# Designing a minibinder for a Dyadobacter DUF4412 protein

The target is a DUF4412 domain-containing protein from Dyadobacter.

Target sequence: MMRYIILALLLIFNKACNGQKKAQMERFDITNFKKKAVKGEHIYITEDKIKVRQWQSSSEVFIQESSGINSTELLYQEFYSDSGFLKLSGKEFHGFSIGLWKEFSRSGMITKEWNEDEGYEFTIEELDVKMKALGVNIRFLQSGVSVMKAKVGRPEYVVTYPVDDNPYEVRKLSIDGITGQTLTEEIVKIRH

Starting binder: SRRILIQLYIQMEQFESTAERILQKLKESLKSSDDEPDFRQFERQFNRLFSKMIRFLLKIIREL

Structure prediction before any mutation:
């Protein structure tokens, strides 16, 4: 009986400590940025083939973008300019926000949290499978390939990709963000 | 070139869609019973969109 109570307390304590440590470990290296920036920007590739782009967006915020080479998925982070502590973190896919986004206080505590996938029961992973079946790779940056969320209303993806036989046309699919059904399909002619 | 025209079409569609989604989120925030809309979040999202537009235009100019 006593052993199980002690183990439960240790597990609860360990969870609380780990959560707080994780939130406080992200820091922007301000000194290195100021030393290495060229025209206000620092861009480099890590040994793990991650492209990193850093700049200062305002007197109060540094921004960092991290992505695999030619990846359509990107980690977006903001940092407090005075401390370098993480202020905001979340991911983008084809330039729109996806997944869980978090804001942090200067002390490293989560102050706001929201999920950009809310309402999209048909996931990006499922969309990737659907588009691969059509021969379209949405995980890789390619000319003429894009994914968008619908402008307003019911959750929808809009996927655009080239038509192999005609260099002046793209195919445009609207796909239900809940069911994954193709709602519309059209050929769009590109004019100069 | 054809590659630039396709890039332009795709990017204009993405900018328009992003702008409309930002405005819709602001509209929904104003209808909420919350005290104040997240004005700084709206400003941040718009500034990010504008920065992407500028970077895209500079990329197109360099390719010409």
């Amino acid at each position: 009986m006593m052993r199980y109570i002690i183990l439960a307390l240790l597990l609860i304590f360990n969870k609380a400590c780990n959560g707080q440590k994780k939130a406080q470990m992200e820091r922007f290296d301000i000194t290195n940025f100021k030393k290495k920036a060229v025209k206000g920007e620092h861009i480099y590739i890590t040994e793990d083939k991650i492209k990193v782009r850093q700049w200062q967006s305002s007197s109060e915020v540094f921004i960092q973008e991290s992505s695999g080479i030619n990846s359509t998925e990107l980690l977006y982070q903001e940092f407090y300019s005075d401390s370098g502590f993480l202020k905001l973190s979340g991911k983008e896919f084809h330039g729109f926000s996806i997944g869980l986004w978090k804001e942090f206080s200067r002390s490293g505590m989560i102050t706001k949290e929201w999920n950009e996938d809310e309402g999209y029961e048909f996931t990006i992973e499922e969309l990737d499978v659907k588009m691969k079946a059509l021969g379209v790779n949405i995980r890789f940056l390619q000319s003429g390939v894009s994914v968008m969320k619908a402008k307003v209303g019911r959750p929808e993806y809009v996927v655009t990709y080239p038509v192999d036989d005609n260099p002046y046309e793209v195919r445009k699919l609207s796909i239900d963000g809940i069911t994954g059904q193709t709602l519309t399909e059209e050929i769009v002619k590109i004019r100069h | 070139s054809r590659r630039i025209l396709i890039q332009l079409y795709i990017q204009m569609e993405q900018f328009e869609s992003t702008a409309e989604r930002i405005l819709q989120k602001l509209k929904e925030s104003l209808k909420s019973s919350d005290d104040e809309p997240d004005f700084r979040q709206f400003e941040r999202q718009f500034n990010r969109l504008f920065s992407k537009m500028i970077r895209f235009l500079l990329k197109i100019i360099r390719e010409l």

All structures and outcomes here are computed, so a binding verdict describes a predicted interface that no experiment has tested.

## Contacts along both helices

What happens when the binder's Gln45, in its second helix, is changed to Arg?

The candidate underperforms the starting design in silico. Gln45 has no lasting contact with the target, whereas Arg45 forms a salt bridge with target Glu116, and binder Ser17 also settles against target Lys151. These gains do not explain the decline. The starting design remains the parent, the design on which replacements are made.

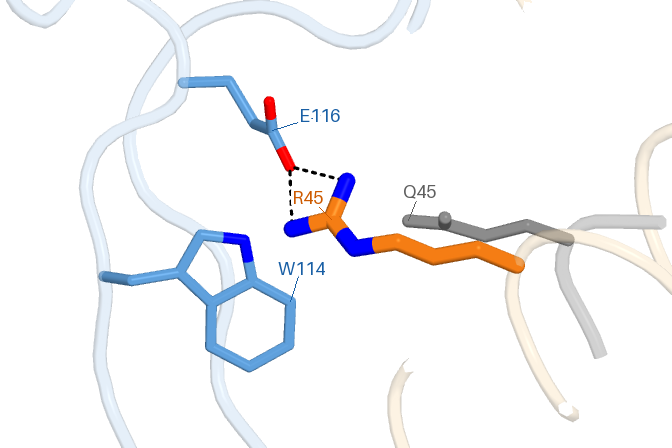
Gln45 to Arg, with the old side chain in gray, the new one in orange, and target residues Trp114 and Glu116 in blue. Only one of the repeated predictions is pictured each time, with dashes for its possible hydrogen bonds; the text counts only contacts that most of the models share.

How does Ile6 to Met, early in the first helix, fare?

It gives a far poorer predicted binder. Ile6 only grazes the target's Gly144, Pro167, Val170 and Ile190, yet with Met the candidate cannot be placed reliably. A compact, branched side chain may fit this nonpolar patch better than a long, flexible one. The parent stays.

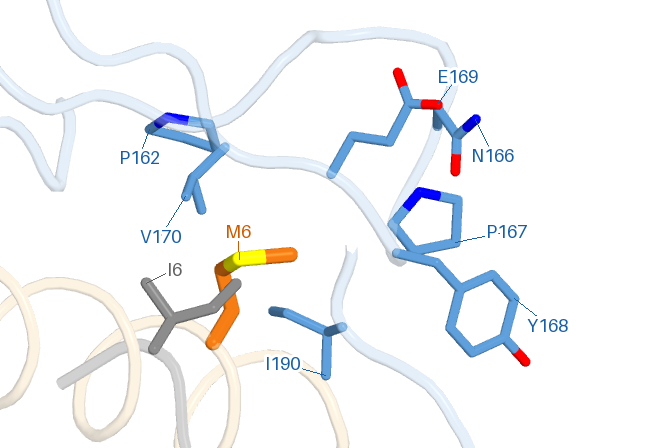
Ile6 to Met near target Pro162, Pro167, Val170 and Ile190.

What follows from combining Leu5 to Asn and Ser17 to Phe in the first helix with Arg55 to Asp in the second?

Predicted binding is about unchanged. Asn5 makes only a faint version of Leu5's contact with target His192. Phe17 trades a hydrogen bond to the backbone of target Lys149 for contact with Met148 and Lys151. Asp55 gives up a salt bridge with target Glu65 but pairs with Arg53, whose charge Arg55 shares. Gains and losses may cancel, and none of the replacements is kept.

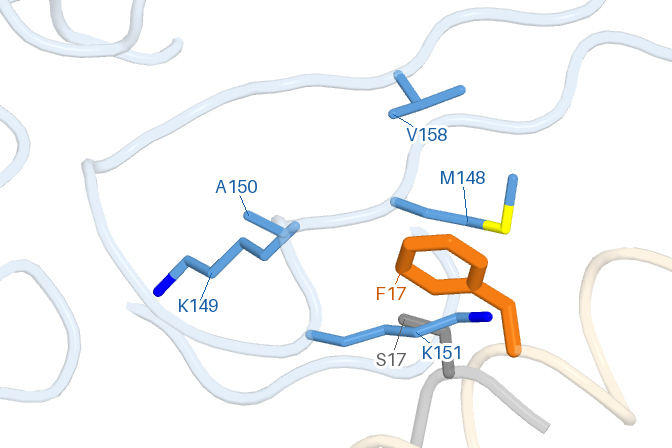
Ser17 to Phe beside target Met148, Lys149 and Lys151.

What does Arg21 to Lys do in the first helix?

This candidate underperforms by a wide margin in silico and is dropped. Arg21 lies against target Lys149 and Lys151, despite their matching charge, and hydrogen-bonds to the backbone of Ala150. With Lys, no dependable bound arrangement emerges. Since the charge is preserved, arginine's flat guanidinium group and its hydrogen bonding are probably what matter.

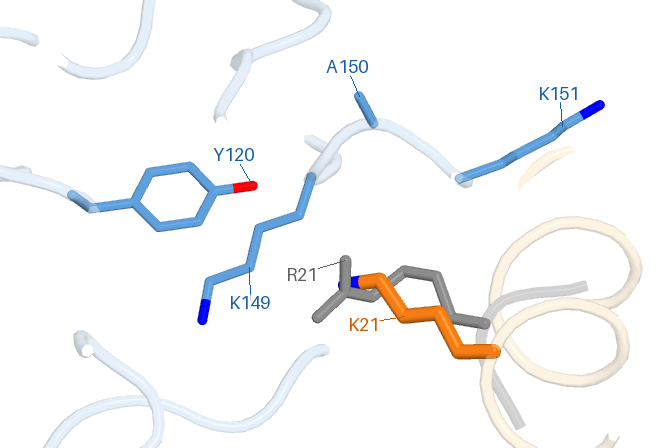
Arg21 to Lys near target Tyr120, Lys149, Ala150 and Lys151.

How do Ile10 to Val in the first helix and Arg44 to Lys and Arg55 to Gln in the second work together?

They make a poorer predicted binder. The shorter Val10 still meets target Gly144 and Ser146 but no longer reaches Thr160. Lys44 loses arginine's contacts with target Glu78 and Leu88 and sits near the positive Lys87. Gln55 loses the salt bridge to target Glu65, as does the unchanged Arg48. Any of these could contribute, and the parent is retained.

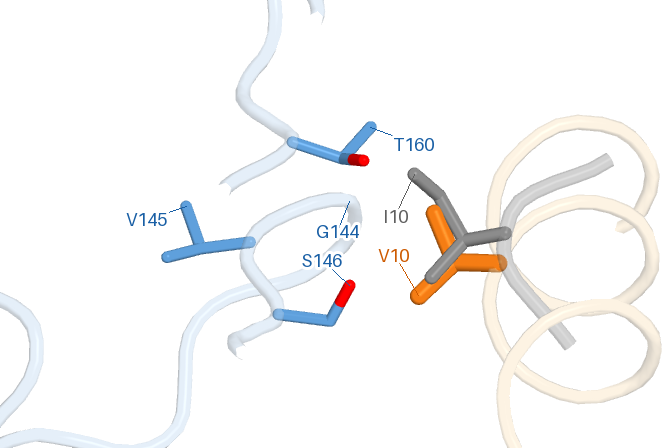
Ile10 to Val beside target Gly144, Ser146 and Thr160.

What is the effect of Arg48 to His in the second helix?

The candidate falls behind the parent in silico. Arg48 rests on target Tyr76 and forms salt bridges with Glu65 and Glu92. His48 keeps the ring contact, but offers only a hydrogen bond to Glu92. Being shorter and mostly uncharged, histidine seems less able to serve both acids, and Arg48 stays.

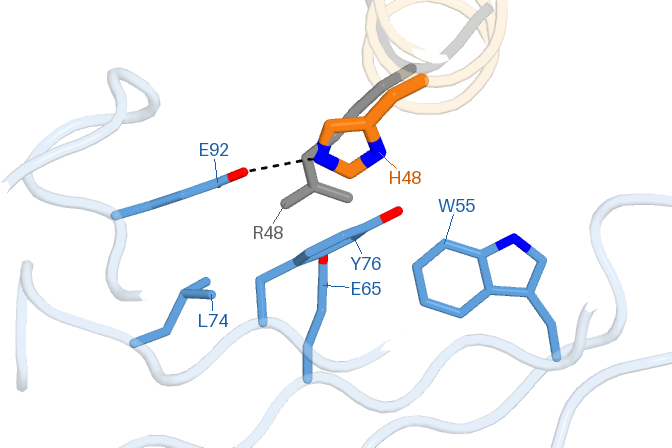
Arg48 to His among target Glu65, Tyr76 and Glu92.

## The first helix and the target's strands

How does the design respond to Ile10 to Asn?

Predicted binding becomes much poorer. Ile10 lies across target Gly144, Ser146 and Thr160, while the Asn candidate has no trustworthy placement. Asparagine may sacrifice that nonpolar contact without putting its amide where it can find partners. It is not carried forward.

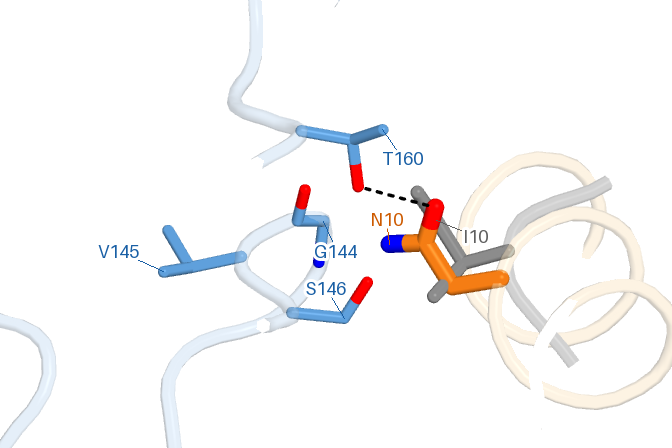
Ile10 to Asn near target Gly144, Val145, Ser146 and Thr160.

What comes of Glu16 to Tyr?

The result is a far poorer predicted binder, so the parent stands. Glu16 runs alongside target Lys151 and forms a salt bridge with it. Tyrosine is bulky and neutral, and the model finds no convincing complex with it. The lost charge pairing is a plausible cause.

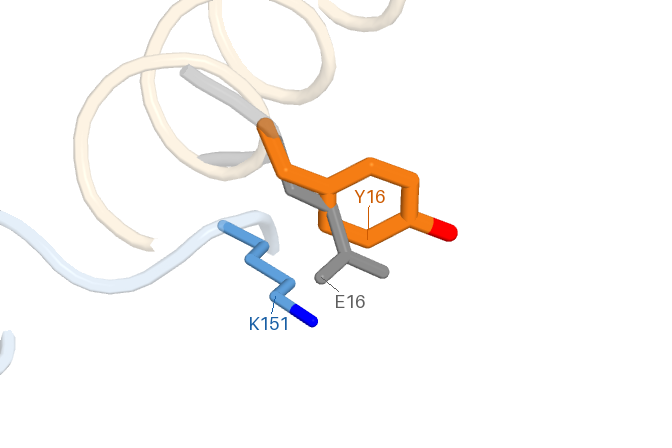
Glu16 to Tyr beside target Lys151, with the candidate laid onto the parent's pose.

What happens with Ile10 to Gln?

This candidate greatly outperforms the parent in silico and takes its place. Like isoleucine, Gln10 leans on target Ser146, but it also hydrogen-bonds to the backbones of Gly144 and Thr160 and to the Thr160 side chain. Glutamine is one methylene longer than asparagine, which probably lets the same amide group reach these partners.

The binder's N-terminal loop adjusts too. Arg2 moves from target Tyr168 to Asp165, and Arg3 meets Pro162.

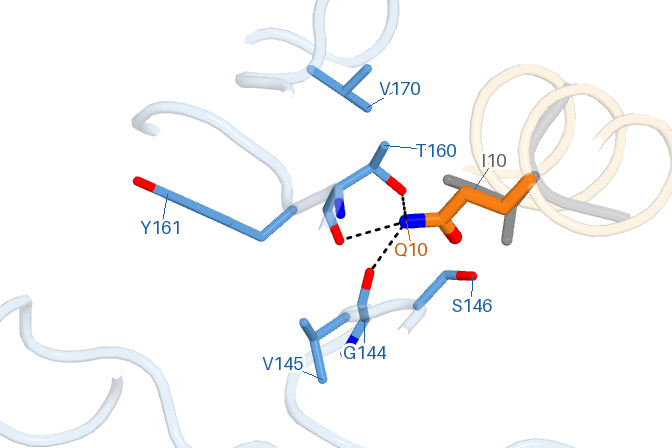
Ile10 to Gln among target Gly144, Ser146, Thr160 and Tyr161.

How does the new parent take Leu5 to Thr, Glu20 to Gln and Arg21 to Lys?

The combination underperforms heavily in silico and is discarded. Thr5 touches target Ile190 in place of His192, and Gln20 retains little of glutamate's contact with Lys151. Lys21 still lies against target Lys149 and Lys151, but its backbone hydrogen bond goes to Lys149 instead of Ala150. Nearby, binder Gln24 leaves Val152 and Lys25 loses its salt bridge with Glu116. Lys21 is a suspect, given its earlier result alone, though the effects cannot be separated here.

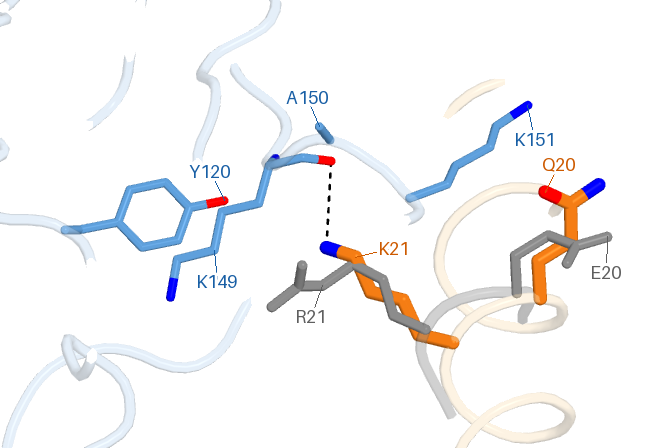
Arg21 to Lys and Glu20 to Gln near target Lys149, Ala150 and Lys151.

## The helices and the N-terminal loop

What does Gln41 to Leu do in the second helix?

The candidate is level with the parent in silico. Gln41 hydrogen-bonds to target Lys112, which the nonpolar Leu41 merely brushes. That bond appears to contribute little, and the parent is unchanged.

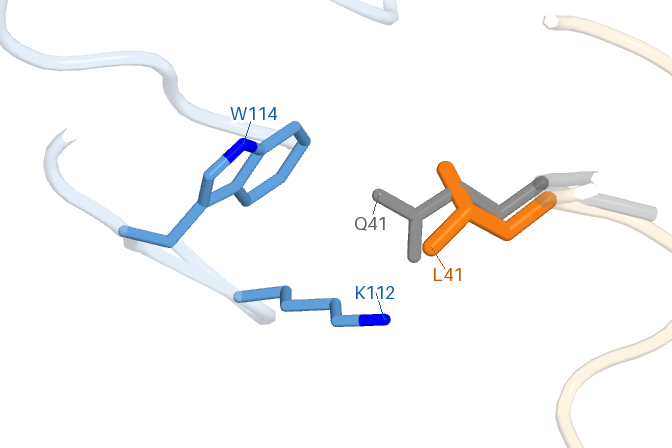
Gln41 to Leu beside target Lys112 and Trp114.

How do Ile6 to Leu, Glu16 to Asp and Arg21 to Ile fare in the first helix?

Together they yield a much poorer predicted binder. In this parent, Ile6 nestles among target Pro162, Pro167, Val170 and Ile190. Leu6 keeps only Ile190 of these and shifts toward Gly144, while the binder's N-terminal loop loses contacts with Asp165 and Pro162. Asp16 preserves the salt bridge to target Lys151 but not the close fit. Ile21 touches Lys151 and cannot make arginine's hydrogen bond. No single replacement can be blamed, and none is kept.

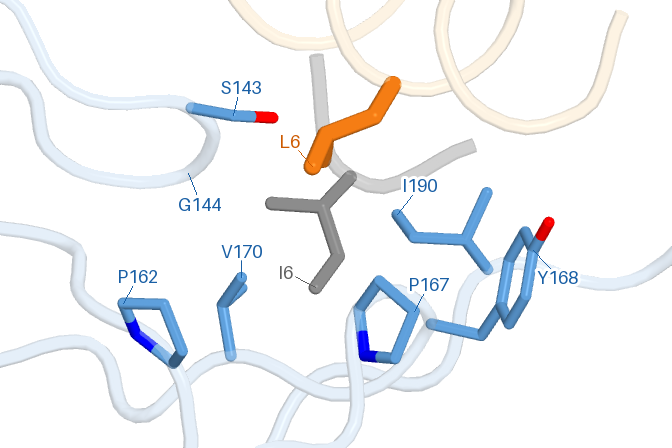
Ile6 to Leu among target Gly144, Pro162, Pro167, Val170 and Ile190.

What results from Arg44 to Tyr in the second helix?

The candidate underperforms in silico, so Arg44 remains. Arginine rests against target Leu88, whereas tyrosine finds no persistent partner, and binder Gln41 loses its hydrogen bond to Lys112. Because Lys44 also missed Leu88, arginine's particular length and shape may be what suits this spot.

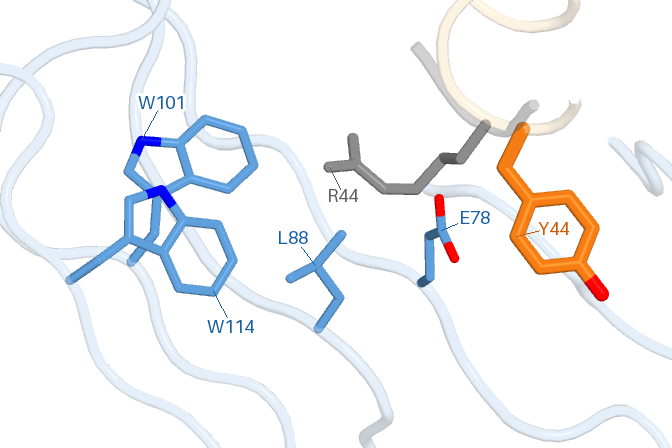
Arg44 to Tyr near target Glu78, Leu88, Trp101 and Trp114.

What is the effect of Arg2 to Lys in the N-terminal loop?

Predicted binding holds roughly steady. Arg2 lies against target Asp165 and hydrogen-bonds to its backbone, while Lys2 forms a salt bridge with the same residue. Either positive side chain seems adequate beside this acid, and the parent keeps Arg2.

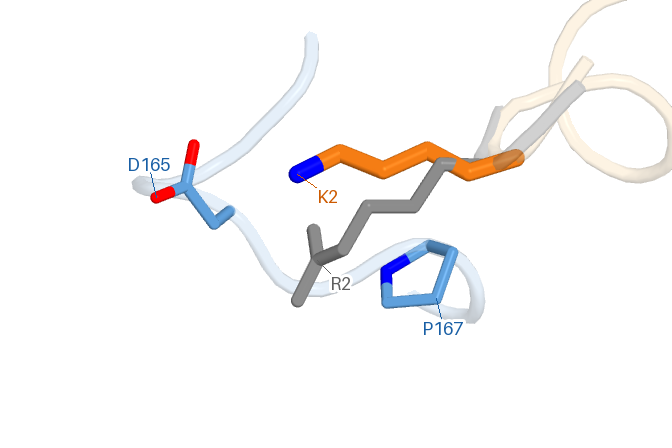
Arg2 to Lys near target Asp165 and Pro167.

What happens when Arg2 to Gln is joined by Ser17 to Gly and Arg21 to Asp?

The candidate is a poorer predicted binder and is set aside. Gln2 leaves target Asp165 and only skims Pro167. Gly17 and Asp21 make no sustained contacts, so the backbone hydrogen bonds to target Lys149 and Ala150 disappear. Aspartate might seem a natural partner for the target's lysines, but it forms no salt bridge, perhaps because it is too short. Glycine may also loosen the helix.

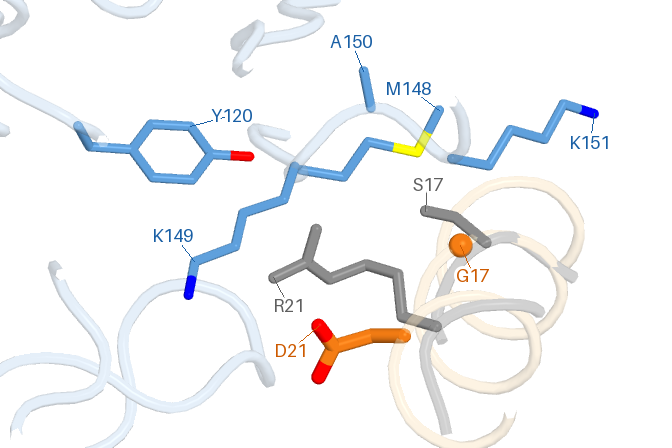
Arg21 to Asp and Ser17 to Gly near target Met148, Lys149, Ala150 and Lys151.

How does Gln14 to Lys in the first helix combine with Gln45 to Arg and Ser51 to Gln in the second?

This candidate outperforms the parent in silico, and all three replacements are carried forward. Lys14 keeps glutamine's backbone hydrogen bond to target His94 and its contact with Met148. It gives up a bond to the Val147 backbone but now lies along His94 and Ser146. Arg45 pairs with target Glu116, and Gln51 reaches Trp55, which the short Ser51 does not. Binder Gln41 also switches from Lys112 to Glu103 and Trp114.

Arg45 alone lowered predicted binding in the starting design, so its salt bridge cannot be assumed to help. The gain belongs to the set.

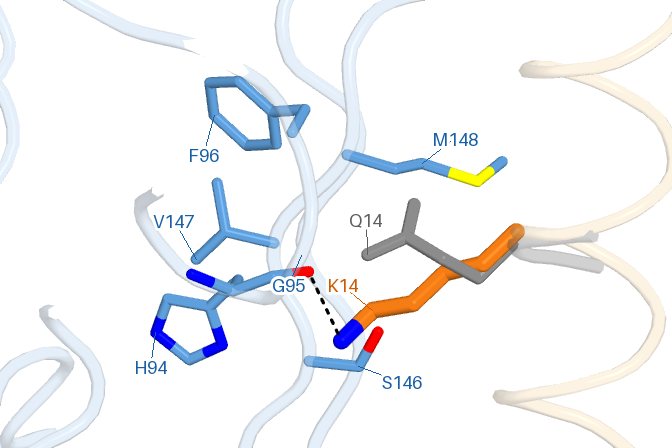
Gln14 to Lys among target His94, Ser146, Val147 and Met148.

## The whole interface

That candidate is the best overall. It carries Gln10, Lys14, Arg45 and Gln51, has a confidently modelled interface, and is a far better predicted binder than the starting design.

Final binder: SRRILIQLYQQMEKFESTAERILQKLKESLKSSDDEPDFRQFERRFNRLFQKMIRFLLKIIREL

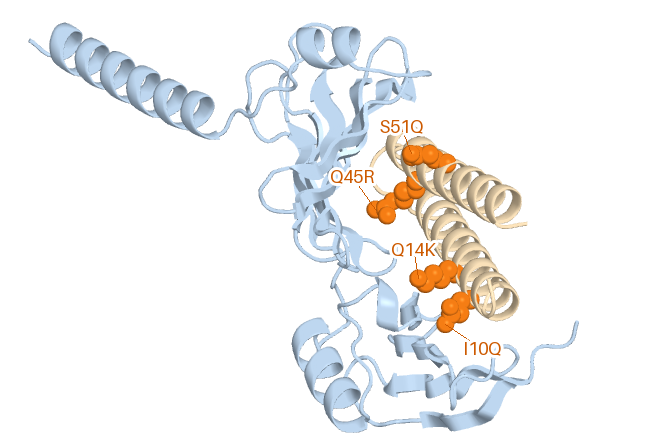
The final complex, with the target in pale blue, the binder in pale orange, and the side chains that differ from the start as orange spheres.

On the binder's first helix, the predictions favor Gln at position 10, with an amide long enough to reach target Gly144 and Thr160. This is the only lone replacement that improves predicted binding. They also favor Ile6 in the nonpolar patch around target Val170 and Ile190, acidic Glu16 against Lys151, and Arg21 at the Ala150 backbone.

On the second helix, they favor long, positive side chains: Arg48 between target Glu65 and Glu92, and Arg44 over Leu88. Lys14, Arg45 and Gln51 are supported only as a group. Binder position 2 accepts Arg or Lys, and position 41 accepts Gln or Leu.

The predictions argue against Met6, Asn10, Tyr16, Lys21, Tyr44 and His48 in the binder, each of which fares worse on its own. Matching charge or general chemistry is not enough here, since the modelled interface appears to depend on the length and shape that bring each side chain to its partner.